A phenylalanine in a short, largely hydrophobic strand marks this site on FadD13, a long-chain-fatty-acid–CoA ligase from Actinomycetes. The binder is a nanobody. All structures and changes in binding described here come from computation, not experiment.

The target, possibly a single domain of the enzyme: MYIAGREDDMIVSGGENVFATEVENVLAHHPAIADVGVIGVPDNEFGQRLRAYIQPRDDVAAPTPDEVKAFVRERLERYKTPRDVVFVNSLPRNPTGKLLRSRLHQFDETTTPSAAPPGLAAGGKPE

The starting nanobody: QVQLQESGGGLVAAGGSLRLSCAASGNINDFLFIGWYRQAPGKERELVASIFNKRRLNYADSVKGRFTISRDNAKNTVYLAMASLKPEDTAVYYCAAAVNYVTDYDDPDLSELDYWGQGTQVTVSS

The predicted pose of the binder on its target:
């Protein structure tokens, strides 16, 4: 039995080993998904839970989070289904196309500790 | 660096119509989300209408059937057509956009919005 992918691509969710690349390869076949990246994020109950970052195609309607989850559930074991779905404009990849997973964790850091904006969000000149 | 500029606000009688414009300095096709927000005096800023990933439209219940969001790629502009205006629609209207990511495409966290316009006043007289 071979463990696919590198150890840092392995997510332990509720005592089950999940390789991010296995879930990514399934979702890459979804007709409305242009690109995908999967990471494990901390979870109080299961240690980690799966989060899928979805770059939707721009020539068809984007899938809903439930449609993304159903697509995985129909093709893989239930414990490999992402609990979180986040839509992104692009995924962080190096010039050879390798996913930079550490940058995906940076998305999680910037959204979780949200401070109240001073009347406006980032960008432009707040007045 | 993207700038958003609203225009088309003003004073209008109840039952009247206005069309707001949000001109972008960057390509609006690069926006994952663009929406119109409004803030009335003494109230919280609220999402009015939005476009997610070019095609998914959403409206606040209070404006459904009266407001229409649309986009014009050639003019690099997003519009809010407002009809059957009521005094309770009086507010400063802002356009805002997310380029990077969105966790809830029908109601993004305000911290996820990368760019905001300066706002345009809409006043509806009774």
């Amino acid at each position: 039995m071979y463990i696919a992918g590198r150890e840092d691509d392995m997510i332990v969710s509720g005592g089950e080993n999940v390789f991010a690349t296995e879930v990514e390869n399934v979702l890459a076949h979804h007709p409305a998904i242009a690109d995908v990246g999967v990471i494990g994020v901390p979870d109080n109950e299961f240690g980690q839970r799966l989060r899928a970052y979805i770059q939707p195609r721009d020539d068809v309607a984007a899938p809903t989070p439930d449609e993304v989850k159903a697509f995985v559930r129909e093709r893989l074991e239930r414990y490999k289904t992402p609990r979180d779905v986040v839509f992104v404009n692009s995924l962080p990849r190096n010039p050879t196309g390798k996913l930079l997973r550490s940058r995906l964790h940076q998305f999680d850091e910037t959204t979780t500790p949200s401070a109240a904006p001073p009347g406006l969000a980032a960008g432009g000149k707040p007045e | 660096q993207v700038q958003l500029q609203e225009s088309g606000g003003g004073l209008v009688a109840a039952g009247g119509s206005l069309r707001l414009s949000c001109a972008a300095s960057g390509n609006i096709n690069d926006f994952l989300f663009i929406g119109w927000y409004r803030q009335a005096p003494g109230k919280e800023r609220e999402l009015v209408a939005s476009i997610f990933n070019k095609r998914r439209l959403n409206y606040a219940d209070s404006v459904k059937g009266r407001f229409t969001i649309s986009r014009d790629n050639a003019k690099n502009t997003v519009y809010l057509a407002m009809a059957s205006l009521k005094p309770e629609d009086t507010a400063v209207y802002y356009c805002a956009a997310a380029v990077n990511y969105v966790t809830d495409y029908d109601d993004p966290d305000l911290s996820e919005l990368d760019y905001w316009g300066q706002g345009t006043q809409v006043t509806v007289s009774s």

Numbering runs sequentially along each chain, not by an antibody scheme. The nanobody's CDR3 lies along the target strand containing F87, CDR1 sits near target N89, and CDR2 meets the target loop from P56 to A62. Each variant is compared with the baseline, the best design so far.

## Asparagine 100

N100G removes a CDR3 side chain from a residue that makes a backbone-to-backbone hydrogen bond with target N89. Does it bring about stronger predicted binding?

Yes, much stronger, and N100G joins the baseline. The hydrogen bond remains, while binder Y105 loses its packing on target T64. These contacts do not explain the gain; glycine may let the loop adopt a shape that side chains hinder.

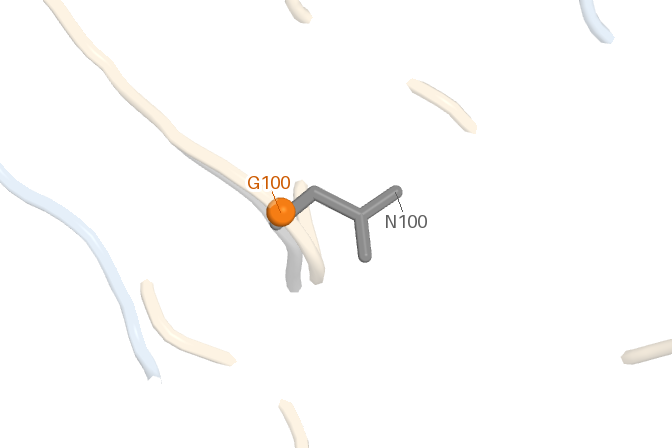
N100G, with the old side chain gray and the new residue orange; target residues, blue in these close-ups, are too distant to appear. Each close-up shows one of several predicted models, with close polar atoms joined by dashes; the text goes by what most predictions agree on, which may be fewer bonds.

## Serine 111

S111D adds negative charge to CDR3, where the serine only grazes target S114. Does this help or hurt predicted binding?

Neither, so the baseline stays. The aspartate just brushes target T112, and binder Y105 gains a hydrogen bond to the backbone of target P63. Position 111 seems too peripheral to matter much.

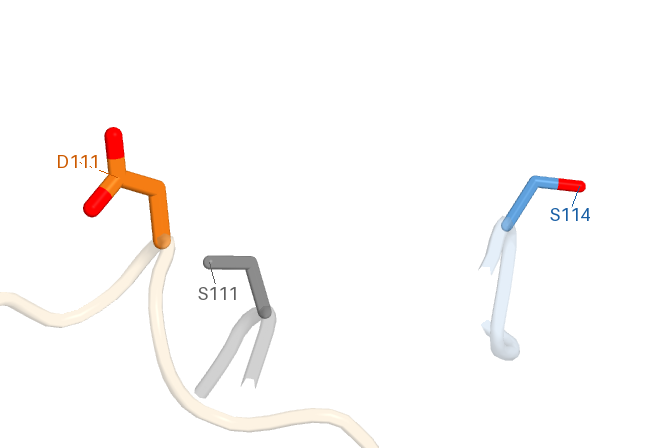
S111D beside target S114.

## Asparagine 53

N53E changes a CDR2 residue that packs against target P56 and hydrogen-bonds to the backbone of target R57. Is the variant worth pursuing?

No, it is predicted to bind far worse, and it has no reliable docked position. Glutamate is longer, lacks the amide's hydrogen-bond donor and brings negative charge toward target D58, any of which could be responsible.

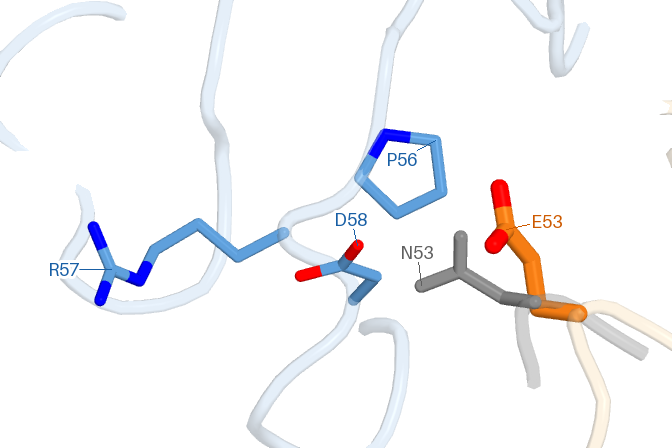
N53E with target P56, R57 and D58.

## Phenylalanine 52

F52D puts a small acid in place of the CDR2 ring that rests on target A62 and F87. Would the nanobody lose grip?

Yes, its predicted grip loosens sharply, and the complex cannot be modelled with confidence. The ring probably shields a nonpolar patch where a carboxylate would give up water for little in return.

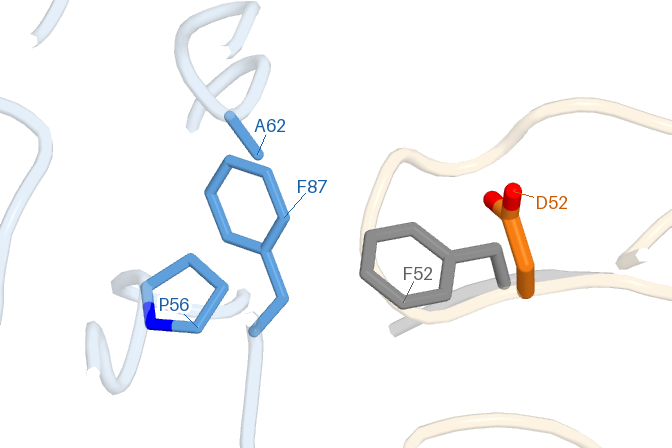
F52D with target P56, A62 and F87.

## Leucine 32

L32N makes a CDR1 side chain polar at roughly the same size. In the baseline, the leucine leans on target V88 and N89. Is the variant predicted to bind more strongly?

No, it appears to bind far more weakly, and its placement is uncertain. Similar bulk is apparently not enough: the surface around target V88 seems to need a hydrophobic partner.

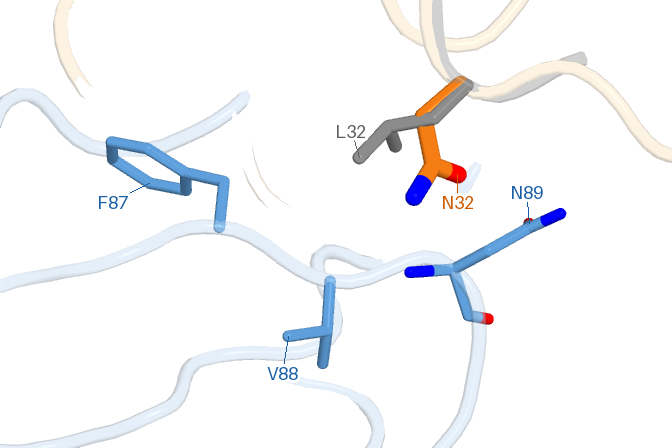
L32N laid onto the baseline's pose, with target F87, V88 and N89.

## Aspartate 114

D114Q neutralizes a CDR3 residue that has no lasting contact with the target. Might poorer binding be expected?

No, predicted binding is similar, and the mutation is not kept. Q114 makes a backbone hydrogen bond to target S114, but a bond in this probably mobile region may be worth little.

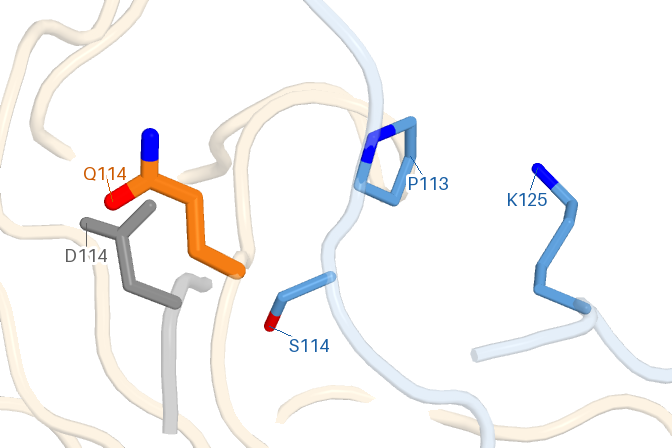
D114Q with target P113, S114 and K125.

## Arginine 55

R55N shortens and neutralizes a CDR2 residue that packs on target D59 and V60 and hydrogen-bonds to the backbone of D58 and D59. Does stronger predicted binding result?

Yes, and R55N is carried forward. The nanobody shifts, and N55 bonds to the backbone of target D58 and V60. A compact, neutral amide may fit this loop's backbone better than a long, flexible arginine, even with acidic residues nearby.

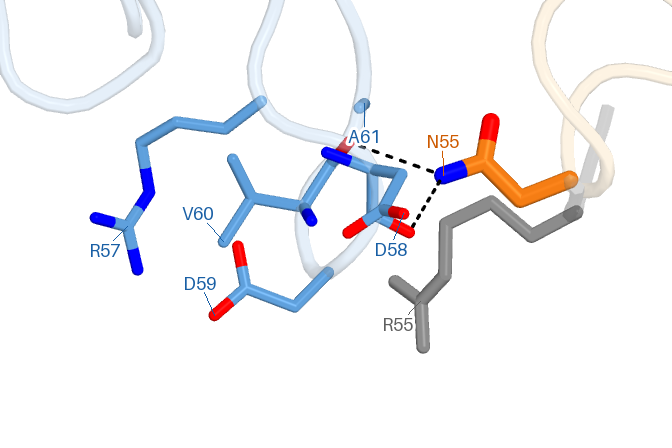
R55N with the target loop from R57 to A61.

## Serine 111 and aspartate 114

S111N/D114T alters two CDR3 residues. In the current baseline, binder S111 skims target T111 and P113, and binder D114 skims target P117 and P118. Does the pair help or hurt?

Neither, by prediction, and the baseline stands. N111 has no steady partner, while T114 makes a backbone hydrogen bond to target S114. The pose moves, and binder V99 loses its backbone bond to target N89. The changes may offset each other or simply be minor.

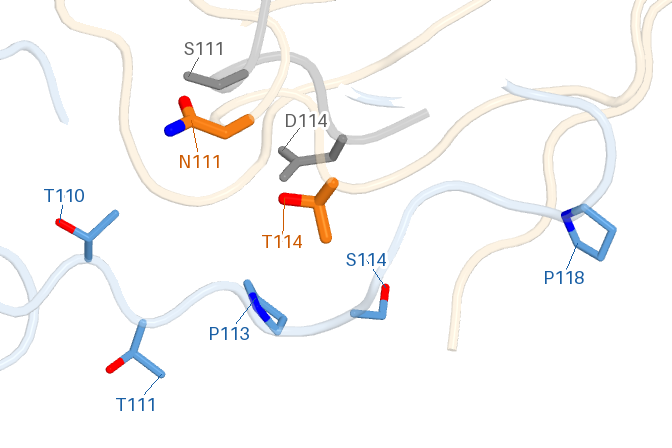
S111N/D114T with target T110, T111, P113, S114 and P118.

## Aspartate 30

D30S removes a charge from CDR1, at a residue whose backbone hydrogen-bonds to target N89. Is this variant worth pursuing?

Not for binding, which is predicted to be about the same. The bond survives a shift in pose, as suits a contact that uses the main chain and probably asks little of the side chain.

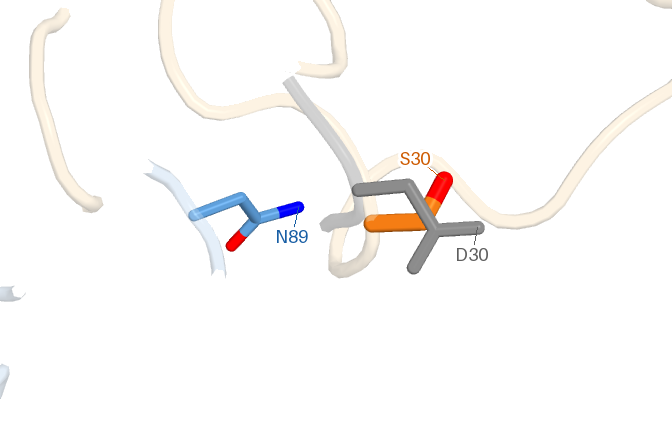
D30S beside target N89.

## Leucine 113

L113F places an aromatic ring at a CDR3 position with no consistent target contact. Would the nanobody's grip loosen?

Yes, the predicted grip is weaker, so leucine stays. F113 only brushes target P113, the pose shifts, and binder V99 loses its backbone bond to target N89. The extra bulk may disturb CDR3 without finding a useful surface.

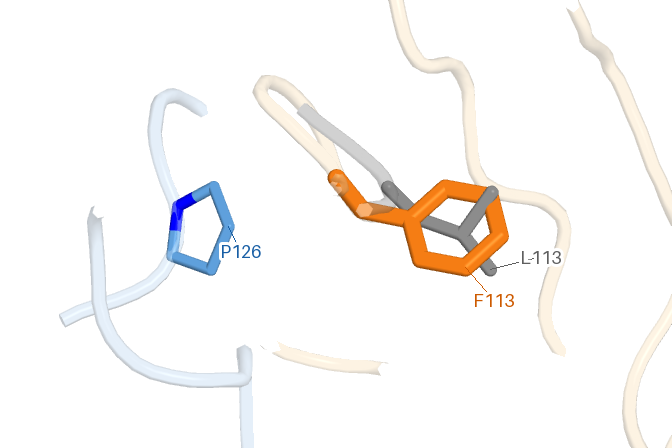
L113F with target P126.

## Glycine 100

G100S restores a small side chain to the CDR3 residue whose backbone pairs with target N89. Is the variant predicted to bind more strongly?

No, it appears to bind more weakly. The backbone bond persists in a shifted pose. Both serine and asparagine trail glycine here, which supports the idea that the loop benefits from glycine's conformational freedom or minimal size.

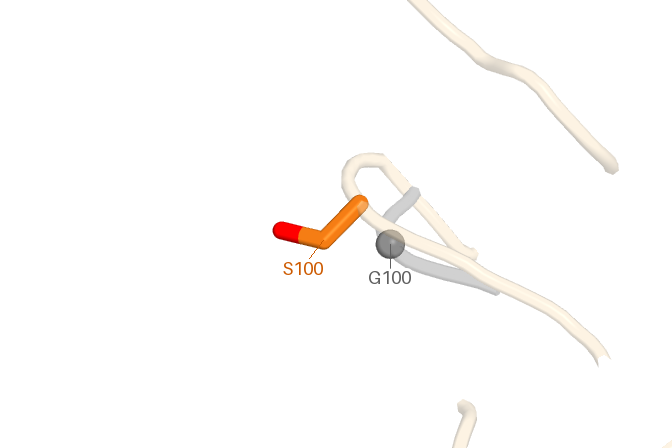
G100S, with no target residue near enough to be drawn.

## Valine 102

V102T swaps a methyl group for a hydroxyl in CDR3, where the valine's backbone hydrogen-bonds with that of target F87. Might this variant be expected to bind more poorly?

Yes, far poorer binding is expected, although that bond remains. As the nanobody shifts, its L32 gains packing on target F87 and its Y105 on target T64, while its V99 loses the bond to target N89. Threonine has nearly valine's shape, so the likely cost is a polar group in nonpolar surroundings.

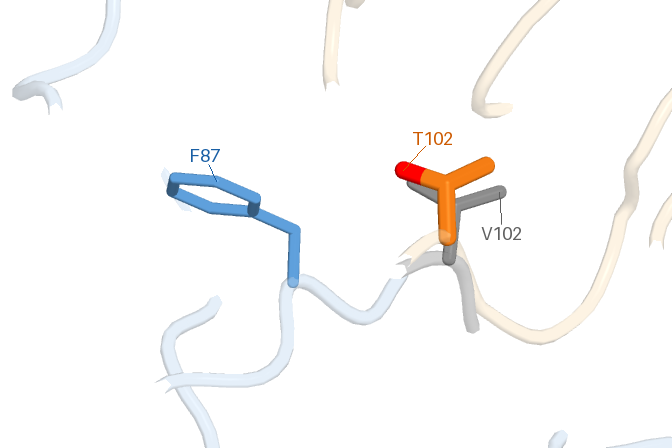
V102T beside target F87.

## Asparagine 55

N55D turns the CDR2 amide that bonds to the backbone of target D58 and V60 into an acid. Does it strengthen predicted binding?

No, predicted binding weakens greatly. D55 loses those bonds and hardly reaches target D58, though binder Y105 picks up target T64 in the altered pose. Aspartate's side chain cannot donate a hydrogen bond to a backbone carbonyl, and target D58 and D59 probably repel it.

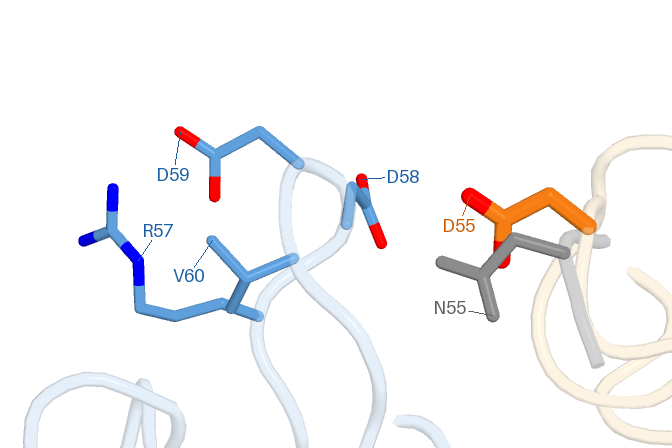
N55D with target R57, D58, D59 and V60.

## Leucine 57

L57I moves a branch point in a CDR2 side chain that has no stable contact with the target. Does it help or hurt?

Neither, in the prediction, and it is not adopted. I57 also stays clear of the target, which likely explains the tolerance. The pose changes and binder framework residues R45 and W116 pack on target L120, with no evident benefit.

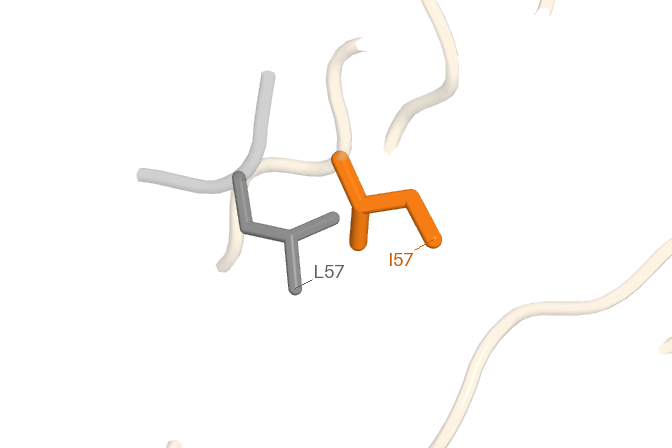
L57I, with no target residue close enough to show.

## Another residue at 55

N55H offers an imidazole ring in place of the CDR2 amide bonded to the backbone of target D58 and V60. Is it worth pursuing?

No, it is predicted to bind much worse. H55 keeps the bond to D58 but not to V60, and binder Y101 slips off target T111 as the pose changes. Hydrogen-bonding ability alone seems insufficient; asparagine's size and geometry probably matter too.

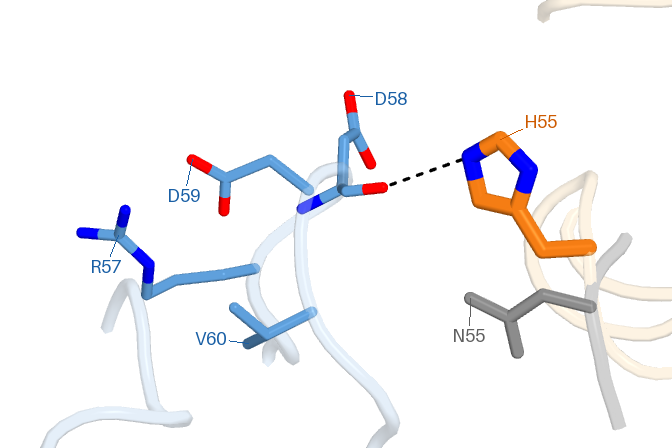
N55H with target R57, D58, D59 and V60.

## Valine 102 and aspartate 114

V102T/D114Y combines two CDR3 mutations. Binder V102 pairs with the backbone of target F87, while binder D114 lightly touches target P117 and P118. Would this variant lose grip?

Yes, its predicted grip loosens greatly. T102 keeps the backbone bond, and Y114 packs on target T111 and P113. In the shifted pose, binder Y105 also reaches target T64 and binder L110 reaches target G124. V102T alone carries a large predicted penalty and could account for this one; the added packing does not rescue it.

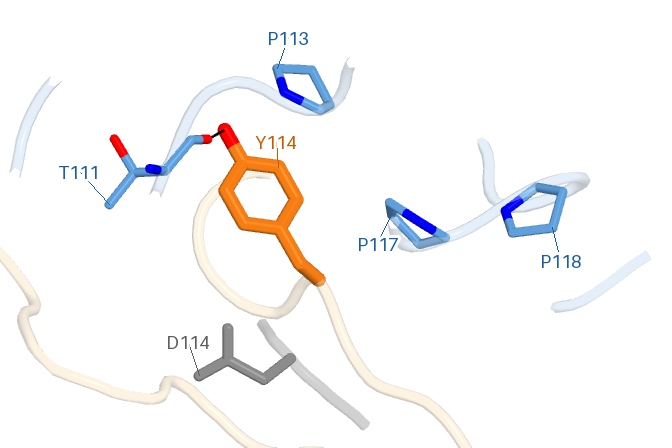
D114Y, from the double variant, with target T111, P113, P117 and P118.

## Tyrosine 115

Y115F removes the hydroxyl from a CDR3 ring that grazes target P118. Is the variant predicted to bind more strongly?

No, it appears comparable, and the baseline is unchanged. After a shift in pose, F115 just touches target G123. Neither ring engages the target much, so the hydroxyl probably has little to contribute.

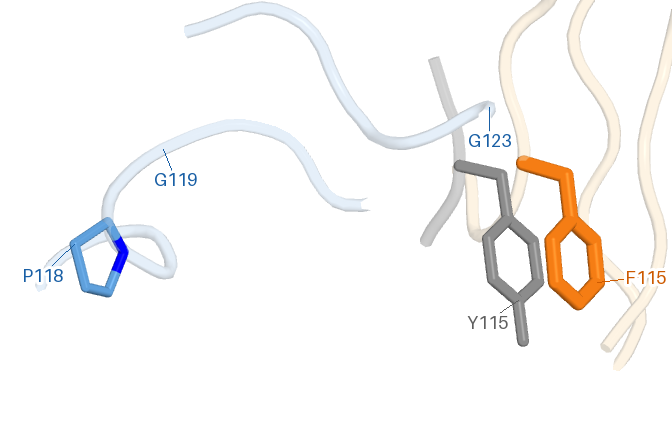
Y115F with target P118, G119 and G123.

## Tyrosines 101 and 105

Y101W/Y105M replaces two CDR3 rings. Binder Y101 packs on target V86, V88 and T111; binder Y105 packs on target P63 and F87 and hydrogen-bonds to the P63 backbone. Might the variant be expected to bind more poorly?

No, it is predicted to bind better, and both mutations are kept. W101 covers target V86, V88 and F107, while M105 lies against target A62, T64 and F87. The nanobody shifts: its L32 trades target N89 for F87, and its V99 loses the bond to N89. A broader ring and a flexible nonpolar chain may fit these surfaces better, but neither mutation is tested alone, so neither can take the credit.

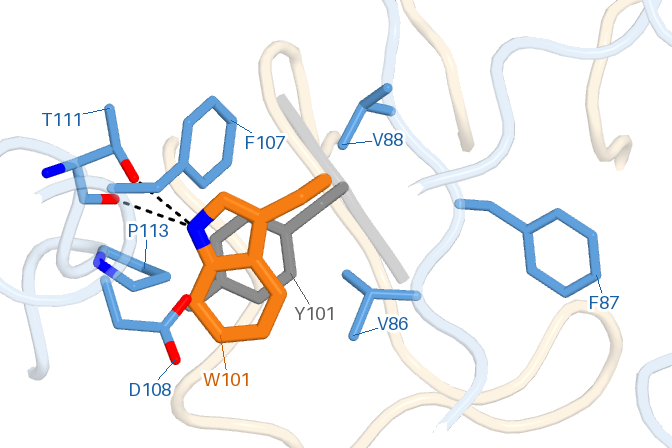
Y101W, from the double variant, with target V86, F87, V88, F107, D108, T111 and P113.

## What the target wants

The best design overall is R55N/N100G/Y101W/Y105M. Its interface is modelled confidently, and it is predicted to bind far better than the starting nanobody.

Its sequence: QVQLQESGGGLVAAGGSLRLSCAASGNINDFLFIGWYRQAPGKERELVASIFNKNRLNYADSVKGRFTISRDNAKNTVYLAMASLKPEDTAVYYCAAAVGWVTDMDDPDLSELDYWGQGTQVTVSS

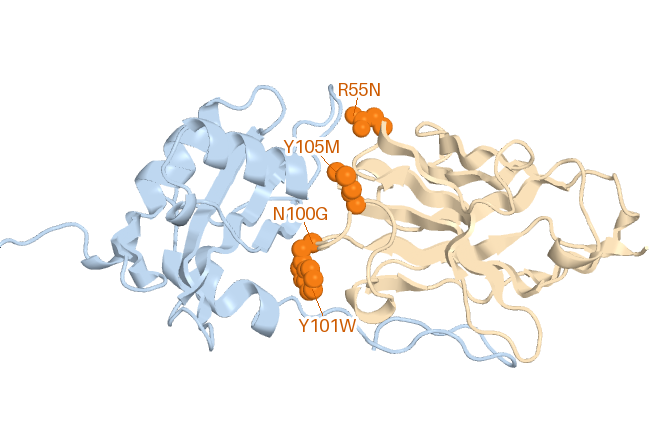
The final complex, with the target pale blue, the binder pale orange and the side chains that differ from the start as orange spheres.

The predictions favor a binder that pairs its backbone with target F87 and N89 and covers the V86–V88 strand with hydrophobic side chains. In this nanobody, that means glycine at 100, valine at 102, leucine at 32 and phenylalanine at 52, with W101 and M105 favored as a pair. Against the target's P56–V60 stretch, they favor neutral asparagines at 53 and 55 that bond to the backbone, while binder K54, never varied, forms a salt bridge with target D58.

They argue against acids at binder positions 52, 53 and 55, histidine at 55, polar replacements at 32 and 102, a side chain at 100 and phenylalanine at 113. The changes tried at binder positions 30, 57, 111, 114 and 115 bring no predicted gain, and extra contacts with the target's C-terminal tail appear to offer little.